Designing a small binder for an archaeal acetolactate synthase

A phenylalanine on one of the target's strands marks the middle of this site, with a second phenylalanine nearby and charged side chains around the edges. The target is an acetolactate synthase from a Nitrososphaerales archaeon, possibly just one domain of it, and the binder is a helical miniprotein of 70 residues.

Target sequence: MAVTQISVFVENKPGRFAEISTRLERAKVKTLAFCIADAGDFGIIRLVVNRPELATKALKGFAESSIHVIATSITKKFSVSKIAVLLRSKKINIDYAYTSTKPIGGNPTLILRVDDIARTEKALKEKGAKVLVQEDLS

Starting binder: ELPKLSEEEKEGLRLYPKELQFGPGRIKPSEQKQIDKVMEKIKKKAKEAEKKGDETPDEYILKLMALALQ

In silico complex, binder last:
């Protein structure tokens, strides 16, 4: 199963990330990667968690939706620059990226939003890069 | 307090997250038309609600999004 990013749409005012992170902690959901983005009218809190279904339950009442993202290990062989060059060679655009808060399976993890998940997974795997699935995040 | 949403309004609100995350250039033209139509109406209602002192336009829109998204 491809990795799920949960996007939570929030007002641009203080306290919303604290409220969301507190709810997830109380629900015993681990946040493995996150970023906060500005979407103009609203902020977006992007979350990659170990249990997306439990996170959605804990965040009931927020405007949230889910999308798929690439999660790939950052290693000596597959540095951020090497991953970016590979995807450029395949004409794959990266809409945005962020990293895990801690290593997953011993490695920092790069989270990538791309248009074509399957094509991007194929390109990475063909070169021997490790691409995580949602089950790897349990 | 919140208005009852038509099925058209609910569908537009369900599609609106795509515009927020990816921008309008990544959305099918038919879906963009649905979003534009619905959000024009919702934003107008949100401004009217602010004038009455009920809540900010952003709070109003987010509550409606949450209802439409479940």
């Amino acid at each position: 199963m491809a990795v799920t990013q949960i996007s939570v749409f929030v007002e641009n005012k203080p306290g919303r990330f604290a409220e969301i992170s507190t709810r997830l902690e109380r629900a015993k959901v681990k946040t493995l990667a996150f970023c906060i983005a500005d979407a103009g009218d609203f902020g977006i809190i992007r979350l990659v968690v170990n249990r997306p279904e439990l996170a959605t339950k804990a965040l009931k009442g927020f405007a949230e939706s889910s999308i798929h993202v690439i999660a790939t290990s950052i290693t000596k062989k597959f540095s951020v620059s090497k991953i970016a060059v590979l995807l450029r060679s395949k004409k794959i655009n990266i809409d945005y990226a962020y990293t895990s808060t801690k290593p997953i399976g011993g490695n920092p993890t790069l989270i990538l939003r791309v248009d074509d998940i399957a094509r991007t997974e194929k390109a990475l795997k063909e070169k021997g890069a490790k691409v995580l699935v949602q089950e790897d995040l349990s | 307090e919140l208005p009852k949403l038509s099925e058209e309004e609910k569908e537009g609100l369900r599609l609106y997250p795509k515009e927020l995350q990816f921008g309008p250039g990544r959305i099918k033209p038919s879906e963009q038309k649905q979003i534009d139509k619905v959000m024009e109406k919702i934003k107008k209602k949100a401004k009217e609600a602010e004038k009455k002192g009920d809540e900010t336009p952003d709070e109003y829109i987010l509550k409606l999004m949450a209802l439409a998204l479940q």

Every structure and binding effect here is computed, and only experiments could confirm them.

The binder's first and third helices lie against the target's Phe9 and Phe42, while a binder loop reaches the target's Asp95 and Asp115. Each round tests substitutions in the working design, meaning the best one so far.

Round 1. Binder Arg26 forms salt bridges with target Asp95 and Asp115, and binder Ile61 rests against target Phe42. What happens on changing arginine 26 to alanine and isoleucine 61 to serine? Result: The variant is expected to be a much weaker binder, and no reliable complex emerges. Losing the charge pairing, the hydrophobic contact or both could be responsible.

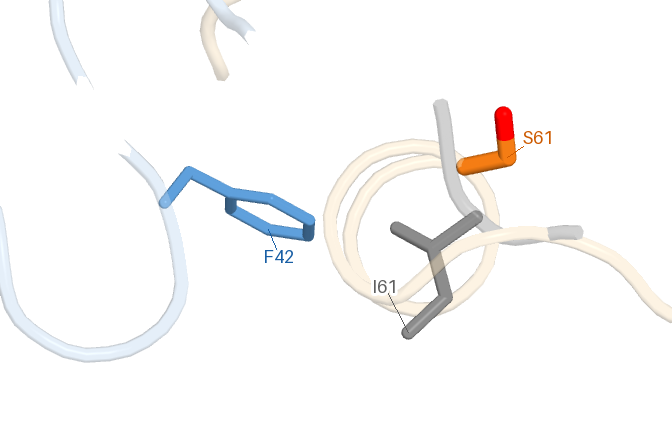
Isoleucine 61 to serine beside target Phe42, overlaid on the earlier pose, with the old side chain gray, the new one orange and target residues blue. Dashes in these pictures mark polar contacts in a single prediction; the discussion ignores those that don't recur across predictions.

Round 2. Binder Thr56, in a loop, only grazes target Glu11. Does changing threonine 56 to serine matter? Result: The prediction is about level, so threonine stays. Serine makes a hydrogen bond to Glu11, but both residues offer a hydroxyl, which may make them nearly interchangeable here.

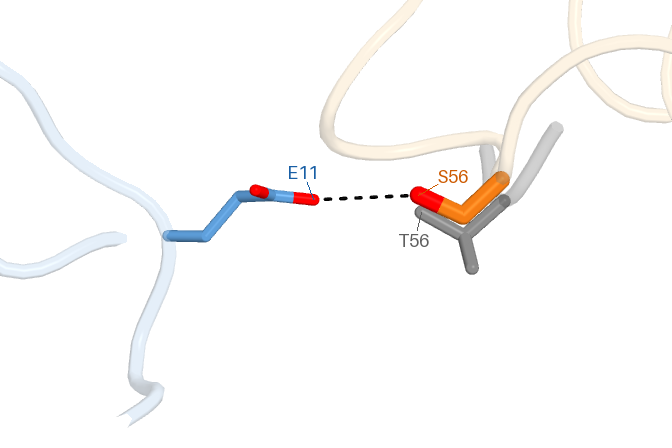
Threonine 56 to serine, with target Glu11.

Round 3. Binder Tyr16, in the first helix, lies against target Phe42. How does the design respond to changing tyrosine 16 to leucine? Result: It becomes a poorer predicted binder, with no dependable placement on the target. Leucine is hydrophobic, but may be unable to replace tyrosine's broad ring and hydroxyl.

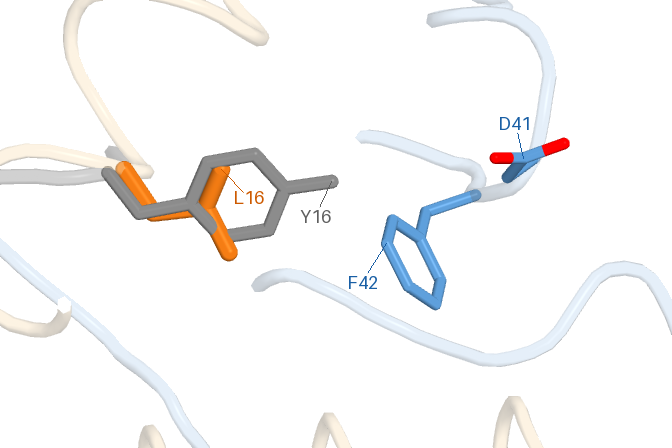
Tyrosine 16 to leucine, with target Asp41 and Phe42.

Round 4. Binder Phe22 leans on target Arg113. What follows from changing phenylalanine 22 to tryptophan? Result: The variant comes out far behind in the prediction, and its position on the target is uncertain. Either ring can in principle lie against arginine, so tryptophan's extra bulk is a plausible cause.

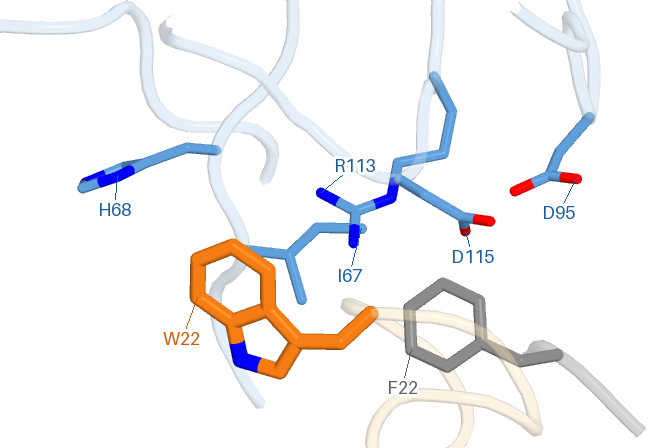
Phenylalanine 22 to tryptophan, overlaid on the earlier pose, near target Ile67, Asp95 and Arg113.

Round 5. In the binder's third helix, Asp58 touches target Phe42 and Ala66 touches target Ala63. What of changing aspartate 58 to glutamate and alanine 66 to proline? Result: This is a far poorer predicted binder, without a trustworthy bound structure. Proline tends to break helices and is the natural suspect, though the glutamate is not tested separately.

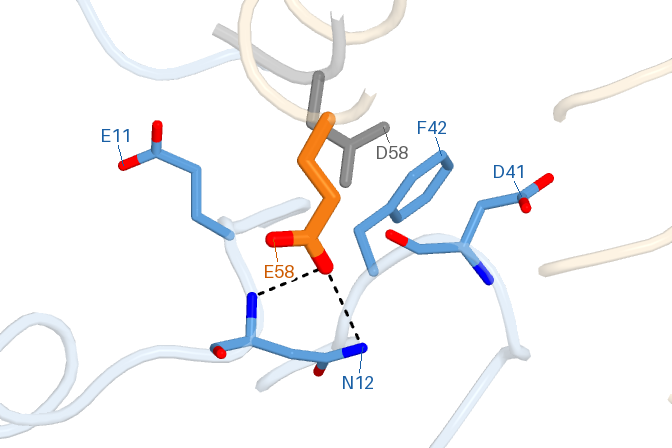
Aspartate 58 to glutamate, near target Glu11, Asp41 and Phe42.

Round 6. Binder Leu62 nestles among target Phe9, Val10, Glu11 and Phe42, while binder Leu69 meets target Ala63. How does changing leucine 62 to methionine and leucine 69 to valine play out? Result: Much weaker binding is expected, and the model cannot settle on a complex. Both replacements are hydrophobic, which suggests that shape matters at one or both positions.

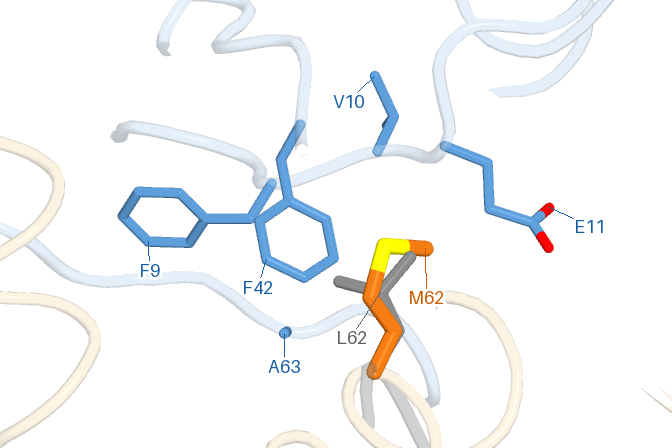
Leucine 62 to methionine, among target Phe9, Val10, Glu11 and Phe42.

Round 7. Binder Gln21 hydrogen-bonds to target Ser7 and touches target Phe9. What is the effect of changing glutamine 21 to threonine? Result: The design falls far behind in the prediction and has no convincing docked arrangement. Threonine may be too short to reach the polar groups on the target's strands, and its branching suits a helix less well.

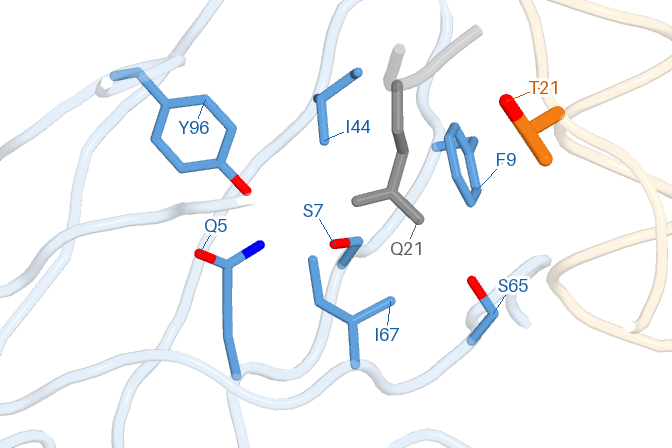
Glutamine 21 to threonine, overlaid on the earlier pose, near target Ser7, Phe9 and Tyr96.

Round 8. Binder Pro17 sits against target Phe9. What comes of changing proline 17 to alanine? Result: The variant is a better predicted binder and becomes the working design. Alanine keeps the contact with Phe9, which binder Leu69 now also reaches and binder Gln21 leaves. A small, helix-friendly residue may let the helices settle more comfortably around the ring.

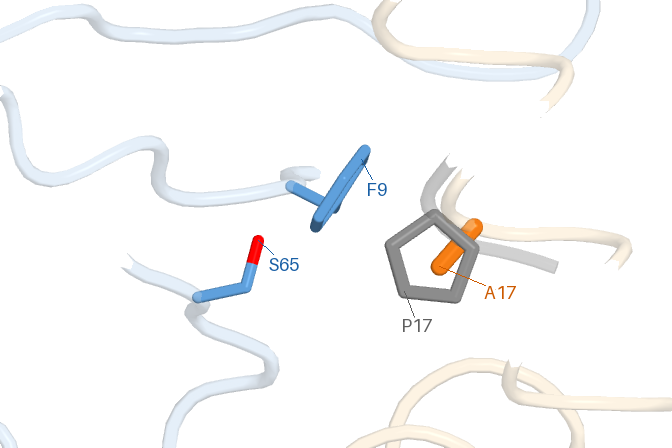
Proline 17 to alanine, with target Phe9 and Ser65.

Round 9. Binder Leu20 covers target Phe9 and Ala39. Binder Glu59 pairs with target Lys13 but lies near the like-charged target Glu11. Where does changing leucine 20 to glutamine and glutamate 59 to arginine lead? Result: The pair comes out behind in the prediction. Gln20 keeps those neighbors and adds a hydrogen bond to the target's Asp41 backbone, while Arg59 loses the salt bridge and approaches the target's positive Arg16. Repulsion, or a polar group in a hydrophobic patch, may outweigh the new bond.

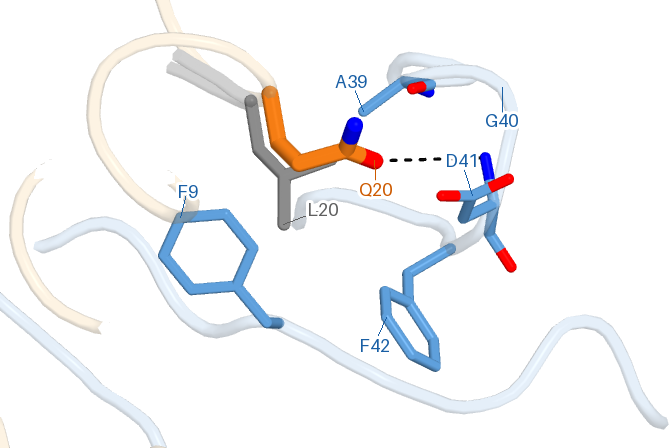
Leucine 20 to glutamine, near target Phe9, Ala39 and Asp41.

Round 10. Binder Tyr16 now hydrogen-bonds to target Asp41 and, like binder Asp58, touches target Phe42. What about changing tyrosine 16 to histidine and aspartate 58 to lysine? Result: The variant is expected to be a weaker binder. Lys58 touches target Glu11 and Phe42 and bonds to the Asp41 backbone, but His16 loses its hydrogen bond and only skims Phe42. As in round 3, tyrosine's reach may be missed, though the lysine could contribute.

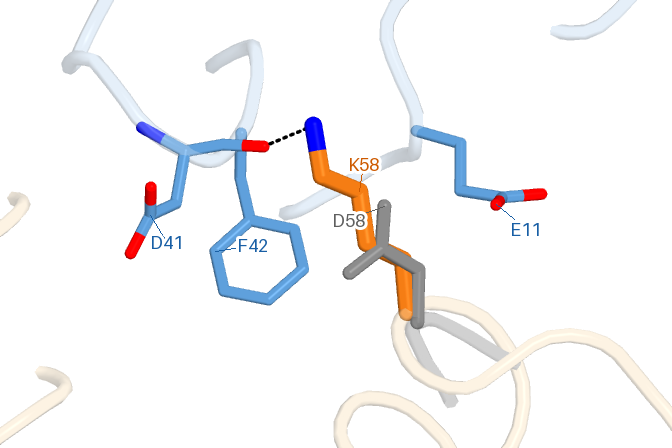
Aspartate 58 to lysine, with target Glu11, Asp41 and Phe42.

Round 11. Binder Asp58 touches target Phe42, and binder Leu69 spans target Phe9 and Ala63. How does changing aspartate 58 to lysine and leucine 69 to tyrosine fare? Result: A poorer predicted binder emerges. Lys58 repeats its contacts from round 10, while Tyr69 abandons Phe9 and Ala63 for target Ser65. The lost hydrophobic cover may matter, but lysine is common to both setbacks.

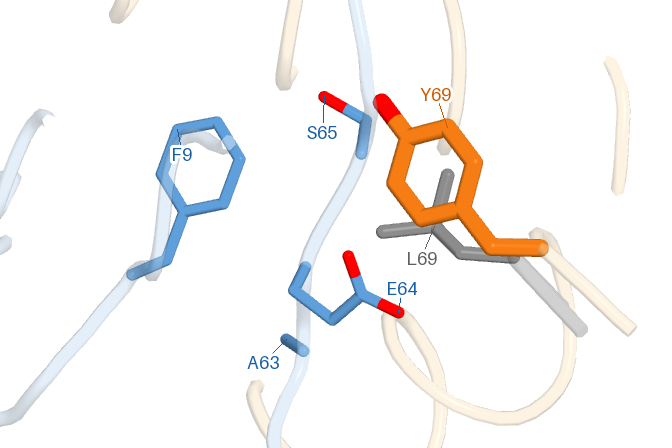
Leucine 69 to tyrosine, near target Phe9, Ala63 and Ser65.

Round 12. Binder Gln21 hydrogen-bonds to target Ser7, and binder Asp58 still meets target Phe42. What happens on changing glutamine 21 to glutamate and aspartate 58 to asparagine? Result: The variant comes out ahead in the prediction, and both substitutions carry forward. On the target, Glu21 hydrogen-bonds to Ser7 and Tyr96, touches Ile67, and engages Arg46 through a salt bridge and a backbone hydrogen bond. Asn58 keeps Phe42, touches target Glu11 and bonds to the target's Asp41 backbone. Better charge matching at either position could explain the gain.

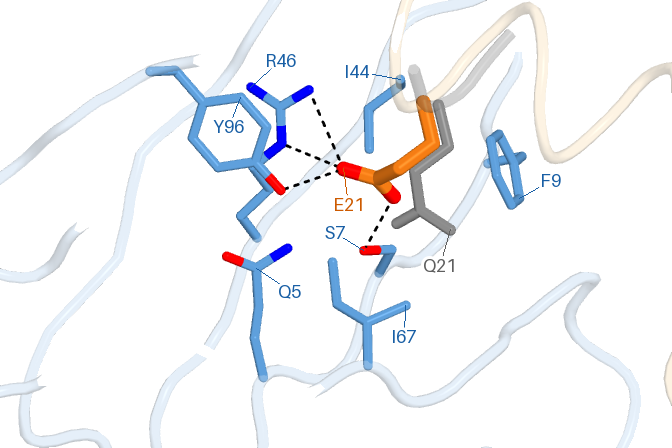
Glutamine 21 to glutamate, near target Ser7, Arg46, Ile67 and Tyr96.

Round 13. Binder Arg26 pairs with target Asp95 and touches Asp115, while binder Leu62 sits between target Phe9 and Phe42. What follows from changing arginine 26 to tryptophan and leucine 62 to tyrosine? Result: The design is expected to be a far weaker binder. Trp26 trades the salt bridge for a hydrogen bond to Asp95. Tyr62 gains hydrogen bonds to the target's backbone at Phe9 and Ala63, while binder Glu21 loses target Ile67. Lost charge or crowding may outweigh the added contacts.

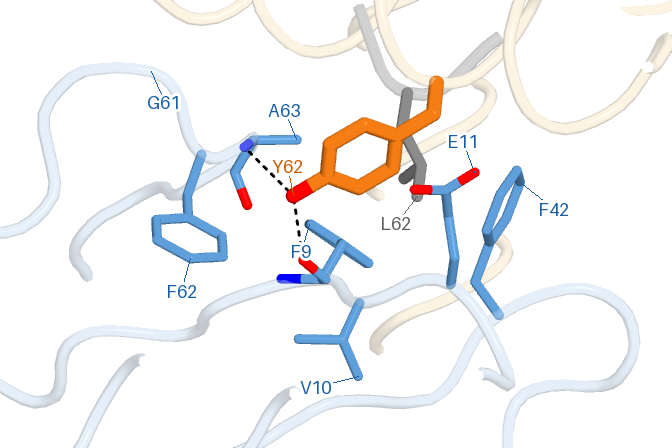
Leucine 62 to tyrosine, near target Phe9, Phe42, Phe62 and Ala63.

Round 14. Binder Asn58 and Leu62 both touch target Glu11 and Phe42. What is the effect of changing asparagine 58 to lysine and leucine 62 to phenylalanine? Result: The prediction puts this variant far behind. Phe62 in the binder keeps leucine's neighbors, but binder Lys58 and Ile61 both lose target Phe42. The larger ring may wedge the helix away, although lysine's part is unresolved.

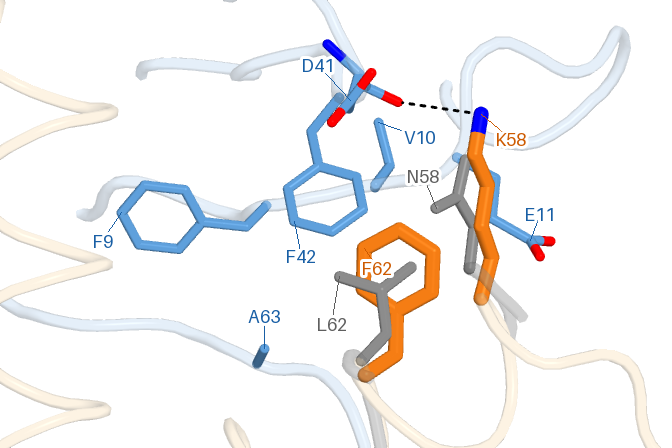
Leucine 62 to phenylalanine and asparagine 58 to lysine, near target Phe9, Glu11 and Phe42.

Round 15. Binder Ala17 touches target Phe9, and binder Ile61 touches target Phe42. What comes of changing alanine 17 to tyrosine and isoleucine 61 to phenylalanine? Result: This is a much poorer predicted binder. Both rings keep those partners, and Tyr17 reaches target Ser65. Elsewhere in the binder, Leu20 loses Phe42, Leu69 loses Phe9 and Asn58 loses its hydrogen bond, suggesting that the added bulk displaces neighbors.

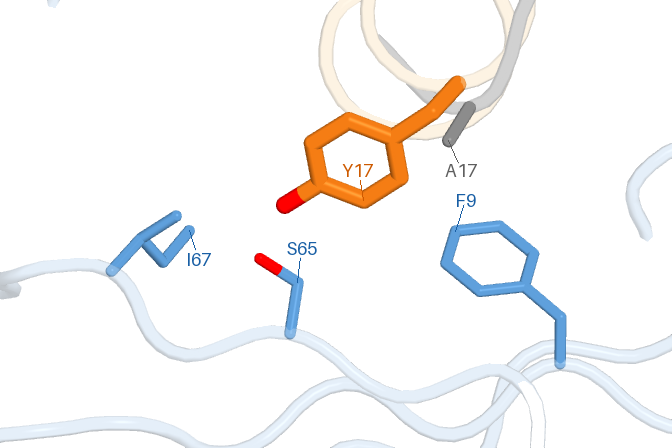
Alanine 17 to tyrosine, with target Phe9, Ser65 and Ile67.

Round 16. Binder Asn58 contacts target Glu11, Asp41 and Phe42, and binder Ala66 meets target Ala63. How does changing asparagine 58 to aspartate and alanine 66 to glutamate turn out? Result: Predicted binding is essentially unchanged, and the working design stands. Asp58 retains only Phe42, which binder Leu20 loses, while Glu66 lies along target Gly61, Phe62 and Ala63 and bonds to the Gly61 backbone. Gains and losses may cancel, or neither substitution may matter much.

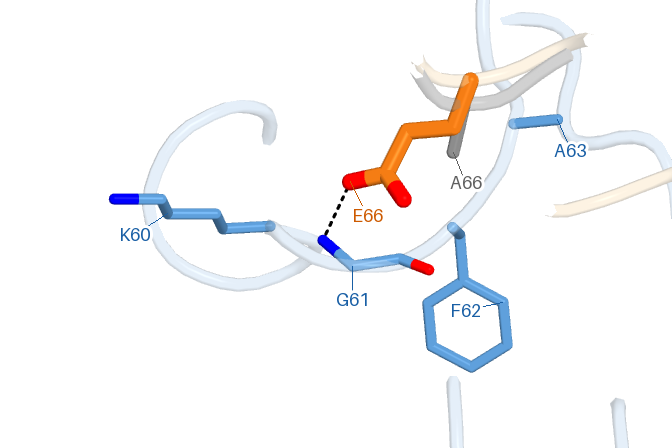
Alanine 66 to glutamate, with target Gly61, Phe62 and Ala63.

Round 17. Binder Arg26 pairs with target Asp95 and touches Asp115, while binder Glu59 lies between the target's attractive Lys13 and repulsive Glu11. What about changing arginine 26 to lysine and glutamate 59 to leucine? Result: The variant is expected to be a stronger binder and takes over as the working design. Lys26 forms salt bridges with both aspartates. Leu59 gives up Lys13 but rests against Glu11 without repulsion, and binder Met65 gains target Ala63. Either substitution could supply the benefit.

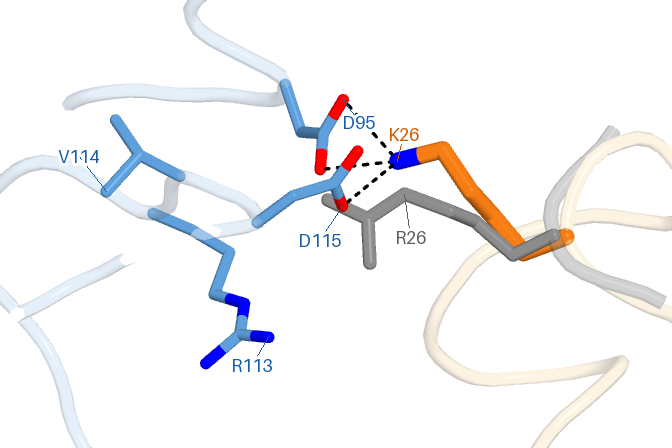
Arginine 26 to lysine, near target Asp95, Arg113 and Asp115.

Round 18. Binder Lys45, in the second helix, has no lasting target contact, while binder Leu62 touches target Phe9, Val10, Glu11 and Phe42. Where does changing lysine 45 to glutamate and leucine 62 to valine lead? Result: The design comes out behind in the prediction and is set aside. Glu45 likewise stays clear of the target. Val62 loses Phe9 and Glu11, and binder Met65 loses target Ala63, though binder Glu21 gains Phe9. Valine probably underfills the space.

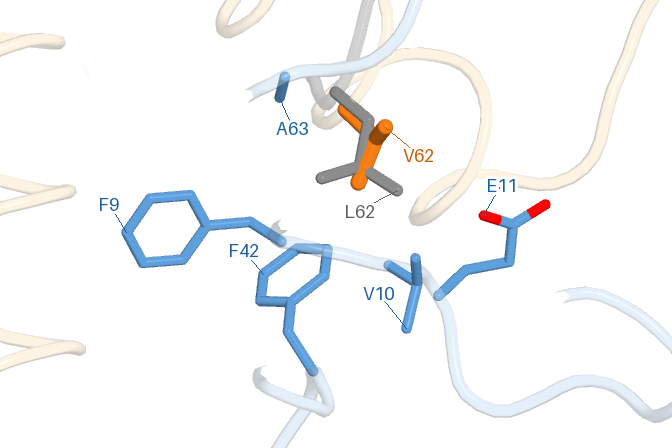
Leucine 62 to valine, near target Phe9, Val10, Glu11 and Phe42.

The best design overall comes from round 17 and carries Ala17, Glu21, Lys26, Asn58 and Leu59. It is a far better predicted binder than the starting design, with a confidently modelled interface.

Final binder: ELPKLSEEEKEGLRLYAKELEFGPGKIKPSEQKQIDKVMEKIKKKAKEAEKKGDETPNLYILKLMALALQ

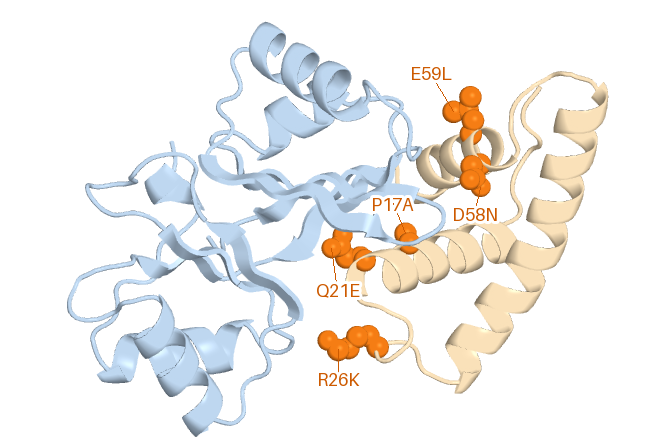
The final complex, with the target pale blue, the binder pale orange and side chains that differ from the start as orange spheres.

The predictions favor a closely fitted hydrophobic cover over the target's Phe9 and Phe42. In the binder, that means tyrosine at 16, a small alanine at 17, leucine at 20, 62 and 69, isoleucine at 61 and methionine at 65. Every variant replacing Leu62 does worse, though each includes another substitution.

Around that center, the predictions favor matched charges: a long acidic side chain at binder position 21 for target Ser7, Arg46 and Tyr96, and a positive one at 26 for target Asp95 and Asp115. Neutral residues at binder positions 58 and 59 appear to suit the area by target Glu11, though the evidence at 58 is weaker. Phenylalanine at binder position 22 fits against target Ile67 and Arg113.

The predictions discourage large rings at binder positions 17, 61 and 62, tryptophan at 22, shorter side chains at 16 and 21, loss of charge at 26, and proline within the contacting helices. Several of these warnings rest on paired substitutions, but together they suggest that an added contact is worth little if it disturbs the fit around the target's two phenylalanines.